Scientist: The target is a DNA cytosine methyltransferase from Alphaproteobacteria: MTIPLRVLIGCETSGVVRRAFAALGHDVWSCDIEPAVDRSNRHIVGDVRDVMQDSWDLMAVMHPPCTRLTNSGVRWLHTPPPGKTHDQMWRELDEGAALFDAVWTVPHIPRVAVENPVMHRHARERITGQPKPTQSVQPWHFGTDASGPDNQRKRTCFWLRGLPALTRTGTLDGTTARADVHRASPGPDRARIRSRFFPGMAAAMAEQWGGHATADACA

The starting design is a 94-residue minibinder: QSLDDLTDEQKKDILYILSGALQGEGTVVTDDFTITAETIEKDDKIDLTITIKDKNGNVIETVSKTMTEDEYNDFLSDLGYYTLEDLIKFLLNQ

Where do they meet?

Colleague: The binder's first strand pairs with the target's backbone from Asp180 to Ala184. Its helices lie against target Asn71, Arg75 and Arg121, and its acidic side chains reach Lys132, Arg155 and Arg168. All structures and binding effects here are computed estimates, untested by experiment.

Scientist: Binder Tyr81, in helix 2, rests against target Arg121 and His122 and hydrogen-bonds to the latter. True or false: Y81W changes predicted binding very little.

Colleague: True. Tryptophan loses the hydrogen bond but covers the same residues, so ring packing may be what matters. The starting design remains the parent, our best so far.

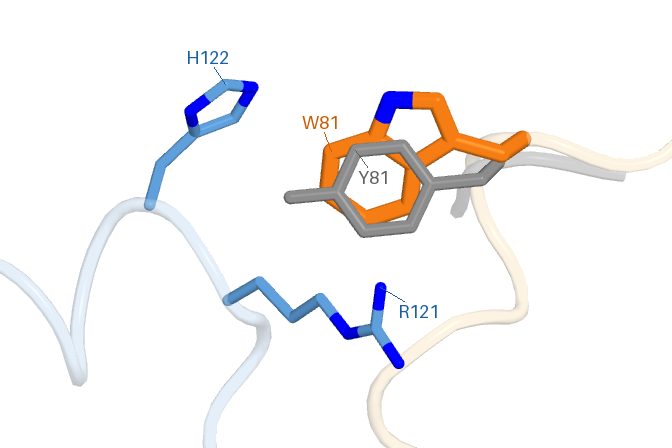
Y81W beside target Arg121 and His122, with the old side chain gray, the new one orange and target residues blue. Each close-up shows one of several predicted models, with close polar atoms joined by dashes; only those that persist from model to model count as bonds in the text.

Scientist: In binder strand 2, Thr39 grazes target Gln138 and Arg153. Glu41 packs against target Trp140, hydrogen-bonds to His141 and forms salt bridges with Arg155 and Arg168. After T39I and E41R, should the binder attach better?

Colleague: No, it is predicted to attach far less well, with no reliable pose. Placing arginine among arginines plausibly causes repulsion, though T39I could contribute.

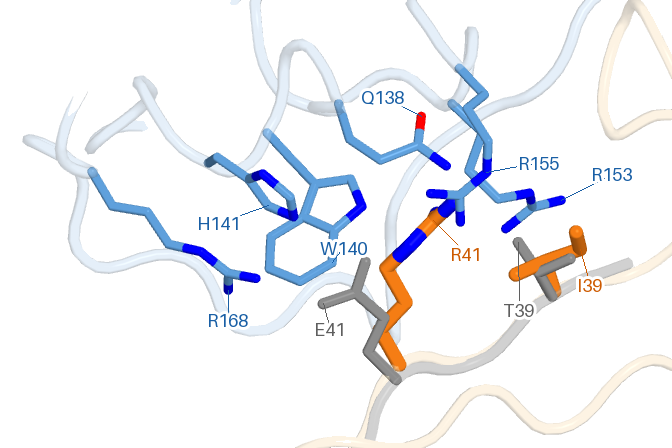
T39I and E41R laid onto the parent's pose, near target Trp140, His141, Arg155 and Arg168.

Scientist: Binder Asp13, in helix 1, has no lasting contact, and loop residue Gly26 brushes target Ala179 and Asp180. Is a mutant combining D13N and G26F with Y81W predicted to bind more strongly?

Colleague: No, more weakly. Asn13 grazes target Arg75 and Phe26 meets Arg153 and Ala179, but Trp81 loses His122, and binder Ser77 loses its backbone bond to Arg121. Y81W alone is neutral, which suggests the other mutations or the combination are responsible.

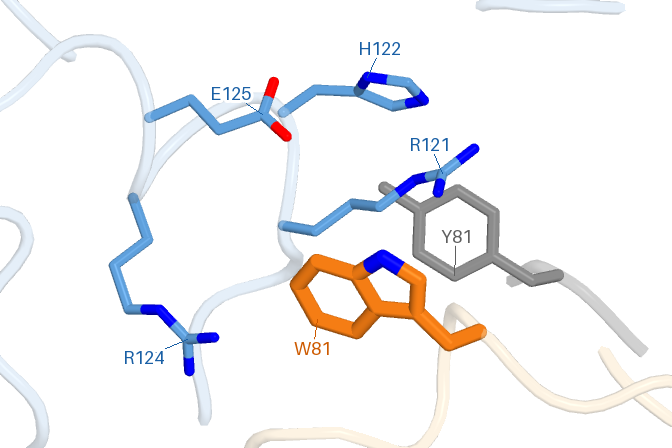
Y81W in the triple mutant, near target Arg121 and His122.

Scientist: Binder Ser19, in helix 1, sits against target Asn71. Evaluate the effect of S19N on affinity.

Colleague: No discernible effect is predicted, so the parent stays. Asparagine only skims target Asn71 and Ser72, and binder Gln23 loses a hydrogen bond to Ser72. Those contacts seem dispensable.

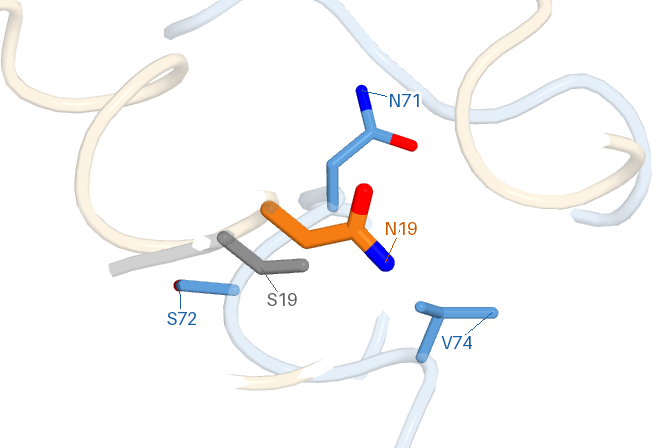
S19N beside target Asn71 and Ser72.

Scientist: Binder Glu25, in a loop, hydrogen-bonds to target Gln138 and Arg153 and pairs with Arg155. True or false: E25Y with Y81D, replacing the ring against Arg121 and His122, barely changes predicted binding.

Colleague: False; it deteriorates. Tyr25 turns to target Asp180, His182 and Ile193, while Asp81 forms a salt bridge with Arg121. These apparently cannot replace the original contacts, though either mutation could be the cause.

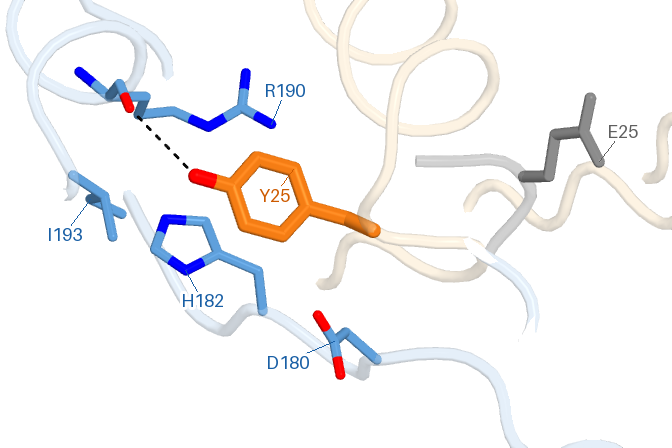
E25Y near target Asp180, His182 and Ile193, with the parent laid onto the new pose.

Scientist: Take binder Glu41 alone, with its contacts to target Trp140, His141, Arg155 and Arg168. Should E41T improve attachment?

Colleague: No, predicted attachment is much weaker. Threonine holds no stable contact, even though binder Glu69 picks up Arg155. The site probably needs glutamate's reach and negative charge.

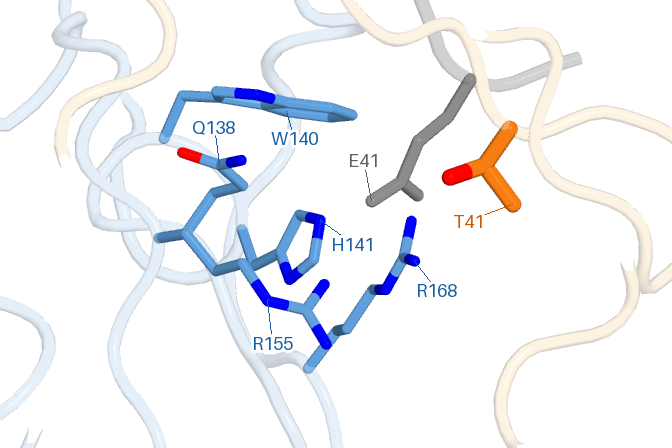
E41T near target Trp140, His141, Arg155 and Arg168.

Scientist: Binder Tyr16, in helix 1, leans on target Arg75. Glu25 engages Gln138, Arg153 and Arg155, and Glu38, in strand 2, grazes Arg153. Is the Y16Q, E25D, E38K mutant predicted to bind more strongly?

Colleague: Yes, and it becomes the parent. Gln16 fits against target Ser72, Trp76 and Arg190, hydrogen-bonding to Arg75 and the backbone of Gly187 and Pro188. The shorter Asp25 moves its salt bridge to Arg153, where Lys38 also packs despite the like charge. Binder Glu9 gains a salt bridge to Arg75, while Glu41 loses Arg155. The new polar network may explain the gain, but no mutation can be credited individually.

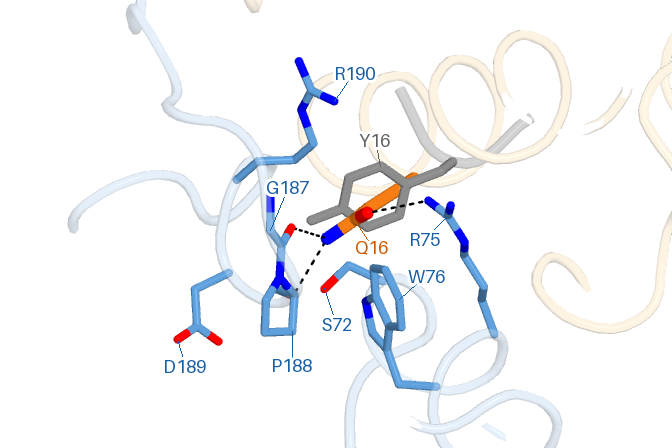
Y16Q among target Ser72, Arg75, Trp76, Gly187 and Pro188.

Scientist: Binder Lys12, in helix 1, lies against target Arg75. Leu76, in helix 2, touches Val118 and bonds to Asn71 through its backbone. Evaluate K12P with L76F.

Colleague: Predicted affinity decreases sharply. Phe76 keeps leucine's contacts, but the pose shifts, Pro12 disengages, and binder Glu9 and Gln16 lose their bonds to Arg75. Proline may distort helix 1, although the bulkier Phe76 could also move the binder.

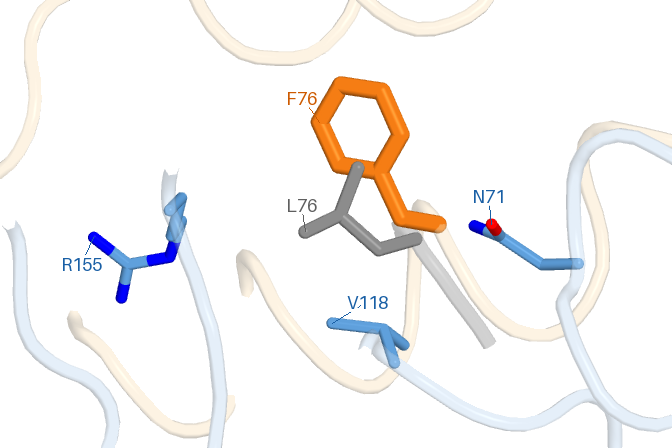
L76F beside target Asn71 and Val118.

Scientist: Binder Glu41 still holds target Trp140, His141 and Arg168, and Ser77, in helix 2, hydrogen-bonds to the backbone of Met119. True or false: E41L with S77A leaves predicted binding much the same.

Colleague: False; it deteriorates greatly, and no dependable pose emerges. Leucine cannot form a salt bridge, which fits the E41T result, but losing serine's hydroxyl may add to the damage.

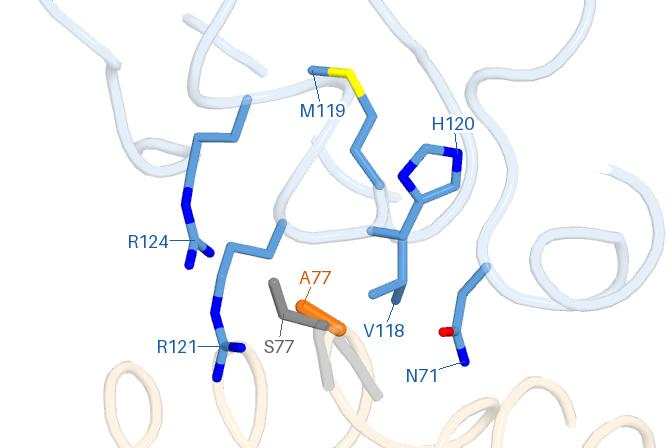
S77A near target Val118, Met119 and Arg121.

Scientist: Binder Gly20, in helix 1, hardly reaches target Ala191 and Ile193. Should the binder attach better after G20A?

Colleague: No, about as before in the prediction, and the parent stands. Alanine only brushes target Ser72, so a methyl group seems tolerated without adding useful packing.

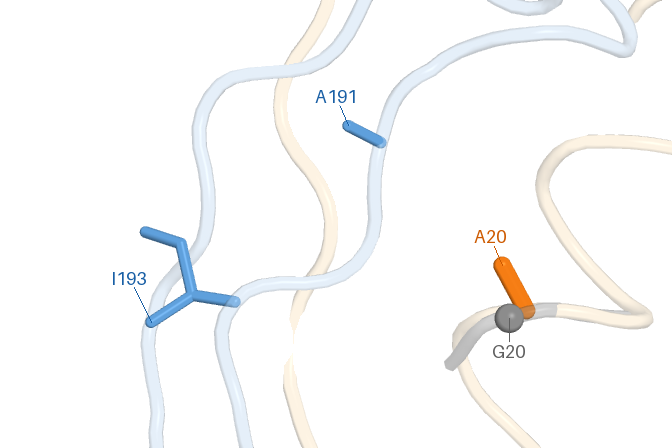
G20A near target Ala191 and Ile193.

Scientist: In this parent, binder Asp13 forms salt bridges with target Arg75 and Arg190, while Asp25 holds Gln138 and Arg153. Is the D13V, D25P mutant predicted to bind more strongly?

Colleague: No, far more weakly. Val13 has no lasting partner, Pro25 merely grazes target Ala179, and binder Glu9 and Gln16 again lose their bonds to Arg75. Removing acids from this basic surface is a likely cause, though proline may also reshape the loop.

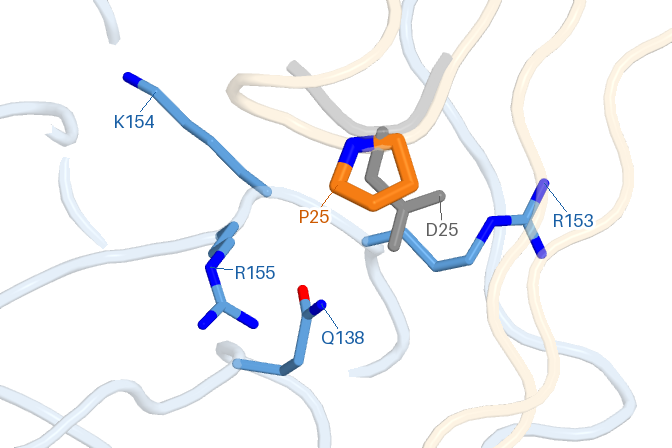
D25P near target Gln138 and Arg153.

Scientist: Binder Val28, in strand 1, lightly touches target His182, Ala184, Ala191 and Ile193. Leu79, in helix 2, rests on Asn71. Evaluate V28I with L79T.

Colleague: Predicted affinity increases, giving a new parent. The larger Ile28 packs against target Ala191 and Ile193. Thr79 eases away from Asn71, and binder Tyr81 gains packing and a hydrogen bond with His120. Either better nonpolar filling or a resettled helix 2 could be responsible.

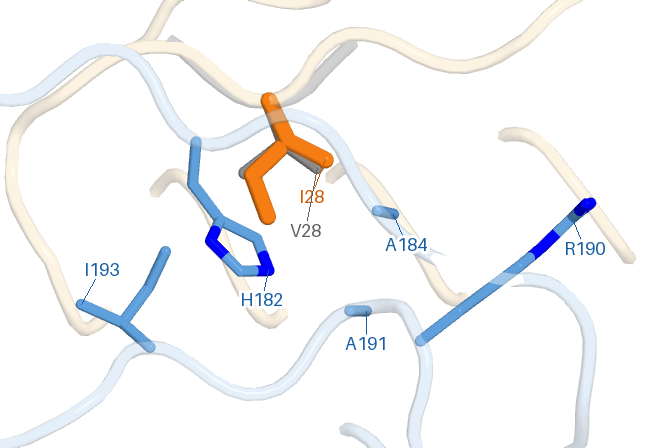
V28I beside target Ala191 and Ile193.

Scientist: Binder Tyr81 now lies against target Val74, His120, Arg121 and His122, hydrogen-bonding to the last three. True or false: Y81F changes predicted binding very little.

Colleague: False; it improves, and this mutant becomes the parent. Phenylalanine gives up the hydrogen bonds but keeps the packing and adds target His78. The pocket seems to value a snug ring more than a hydroxyl, which is costly to strip of water.

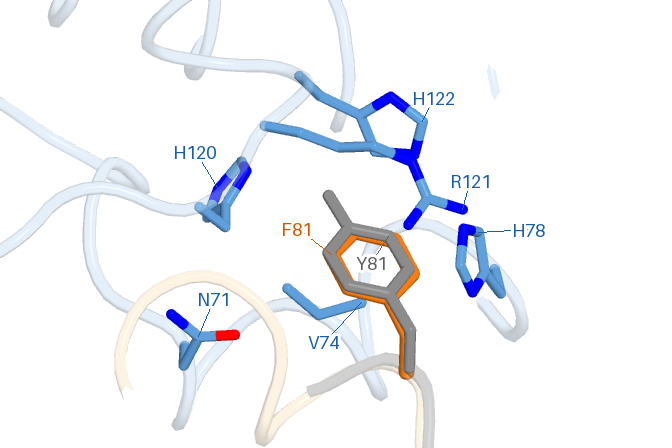
Y81F among target Val74, His78, His120, Arg121 and His122.

Scientist: Binder Asp25 pairs with target Arg153, Glu41 with Arg168, and Asp78, in helix 2, with Arg121. Should D25Q, E41R and D78Q together improve attachment?

Colleague: No, predicted attachment is far poorer, with no trustworthy pose. Neutralizing or reversing these charges probably spoils the match with the target's arginines, though their separate shares are unknown.

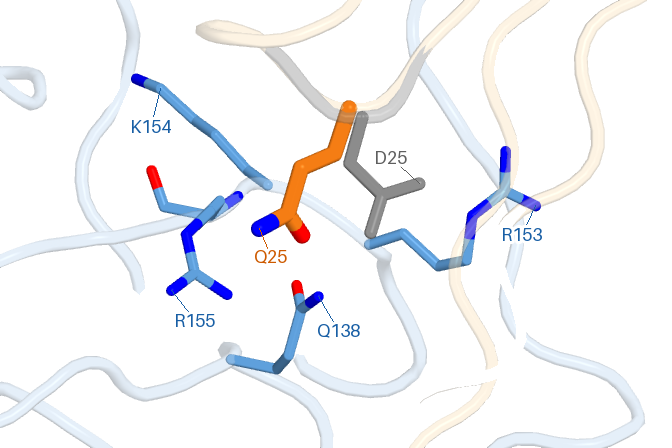
D25Q near target Gln138 and Arg153, with the mutant laid onto the parent's pose.

Scientist: Binder Ile28 now only skims target His182 and Ala184, while Phe81 fills the pocket by Val74 and His122. Is the I28T, F81E mutant predicted to bind more strongly?

Colleague: No, much more weakly. Thr28 keeps the same light contacts. Glu81 pairs with target Arg121 but abandons the rest of the pocket. Binder Asp78 loses its salt bridge to Arg121, and Ser77 and Thr79 lose backbone bonds to Asn71. As with Y81D, an acid seems a poor substitute for the ring, although neither is tested alone.

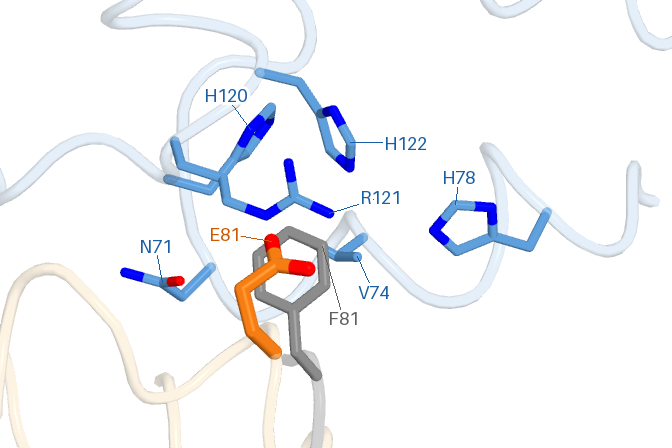
F81E near target Val74, His78, Arg121 and His122.

Scientist: Which design is best overall?

Colleague: The one carrying Y16Q, E25D, V28I, E38K, L79T and Y81F, predicted to bind far better than the start, with a confidently modelled interface: QSLDDLTDEQKKDILQILSGALQGDGTIVTDDFTITAKTIEKDDKIDLTITIKDKNGNVIETVSKTMTEDEYNDFLSDTGFYTLEDLIKFLLNQ

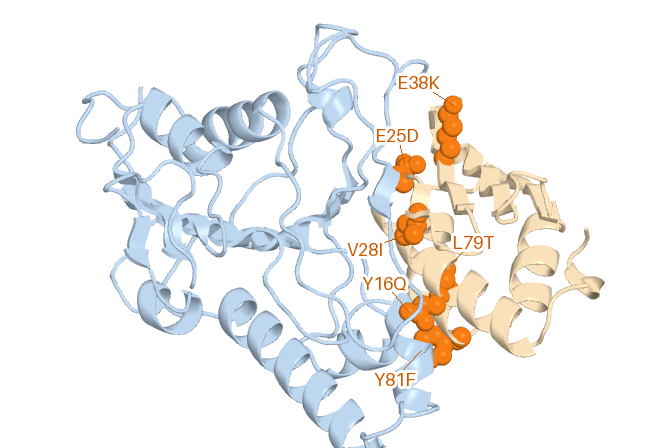
The final complex, with the target pale blue, the binder pale orange and side chains that differ from the start as orange spheres.

Scientist: So what does this target want from a binder?

Colleague: The predictions favor acids facing its arginines, most clearly binder Glu41 at target Arg168, along with Asp25 at Arg153, Glu9 and Asp13 at Arg75, and Asp78 at Arg121. They also favor a ring at binder position 81, with phenylalanine beating tyrosine.

The best model keeps binder Thr27 and Val29 paired with the target's backbone, and the end of helix 2 bonded to target Asn71. Polar Gln16, nonpolar Ile28 and the smaller Thr79 suit it too, though each arrives with other mutations. Binder positions 19 and 20 tolerate the small changes tried.

The predictions argue against replacing Glu41 and, less certainly, against acids at 81, prolines at 12 or 25, and removing the other acids that meet arginines.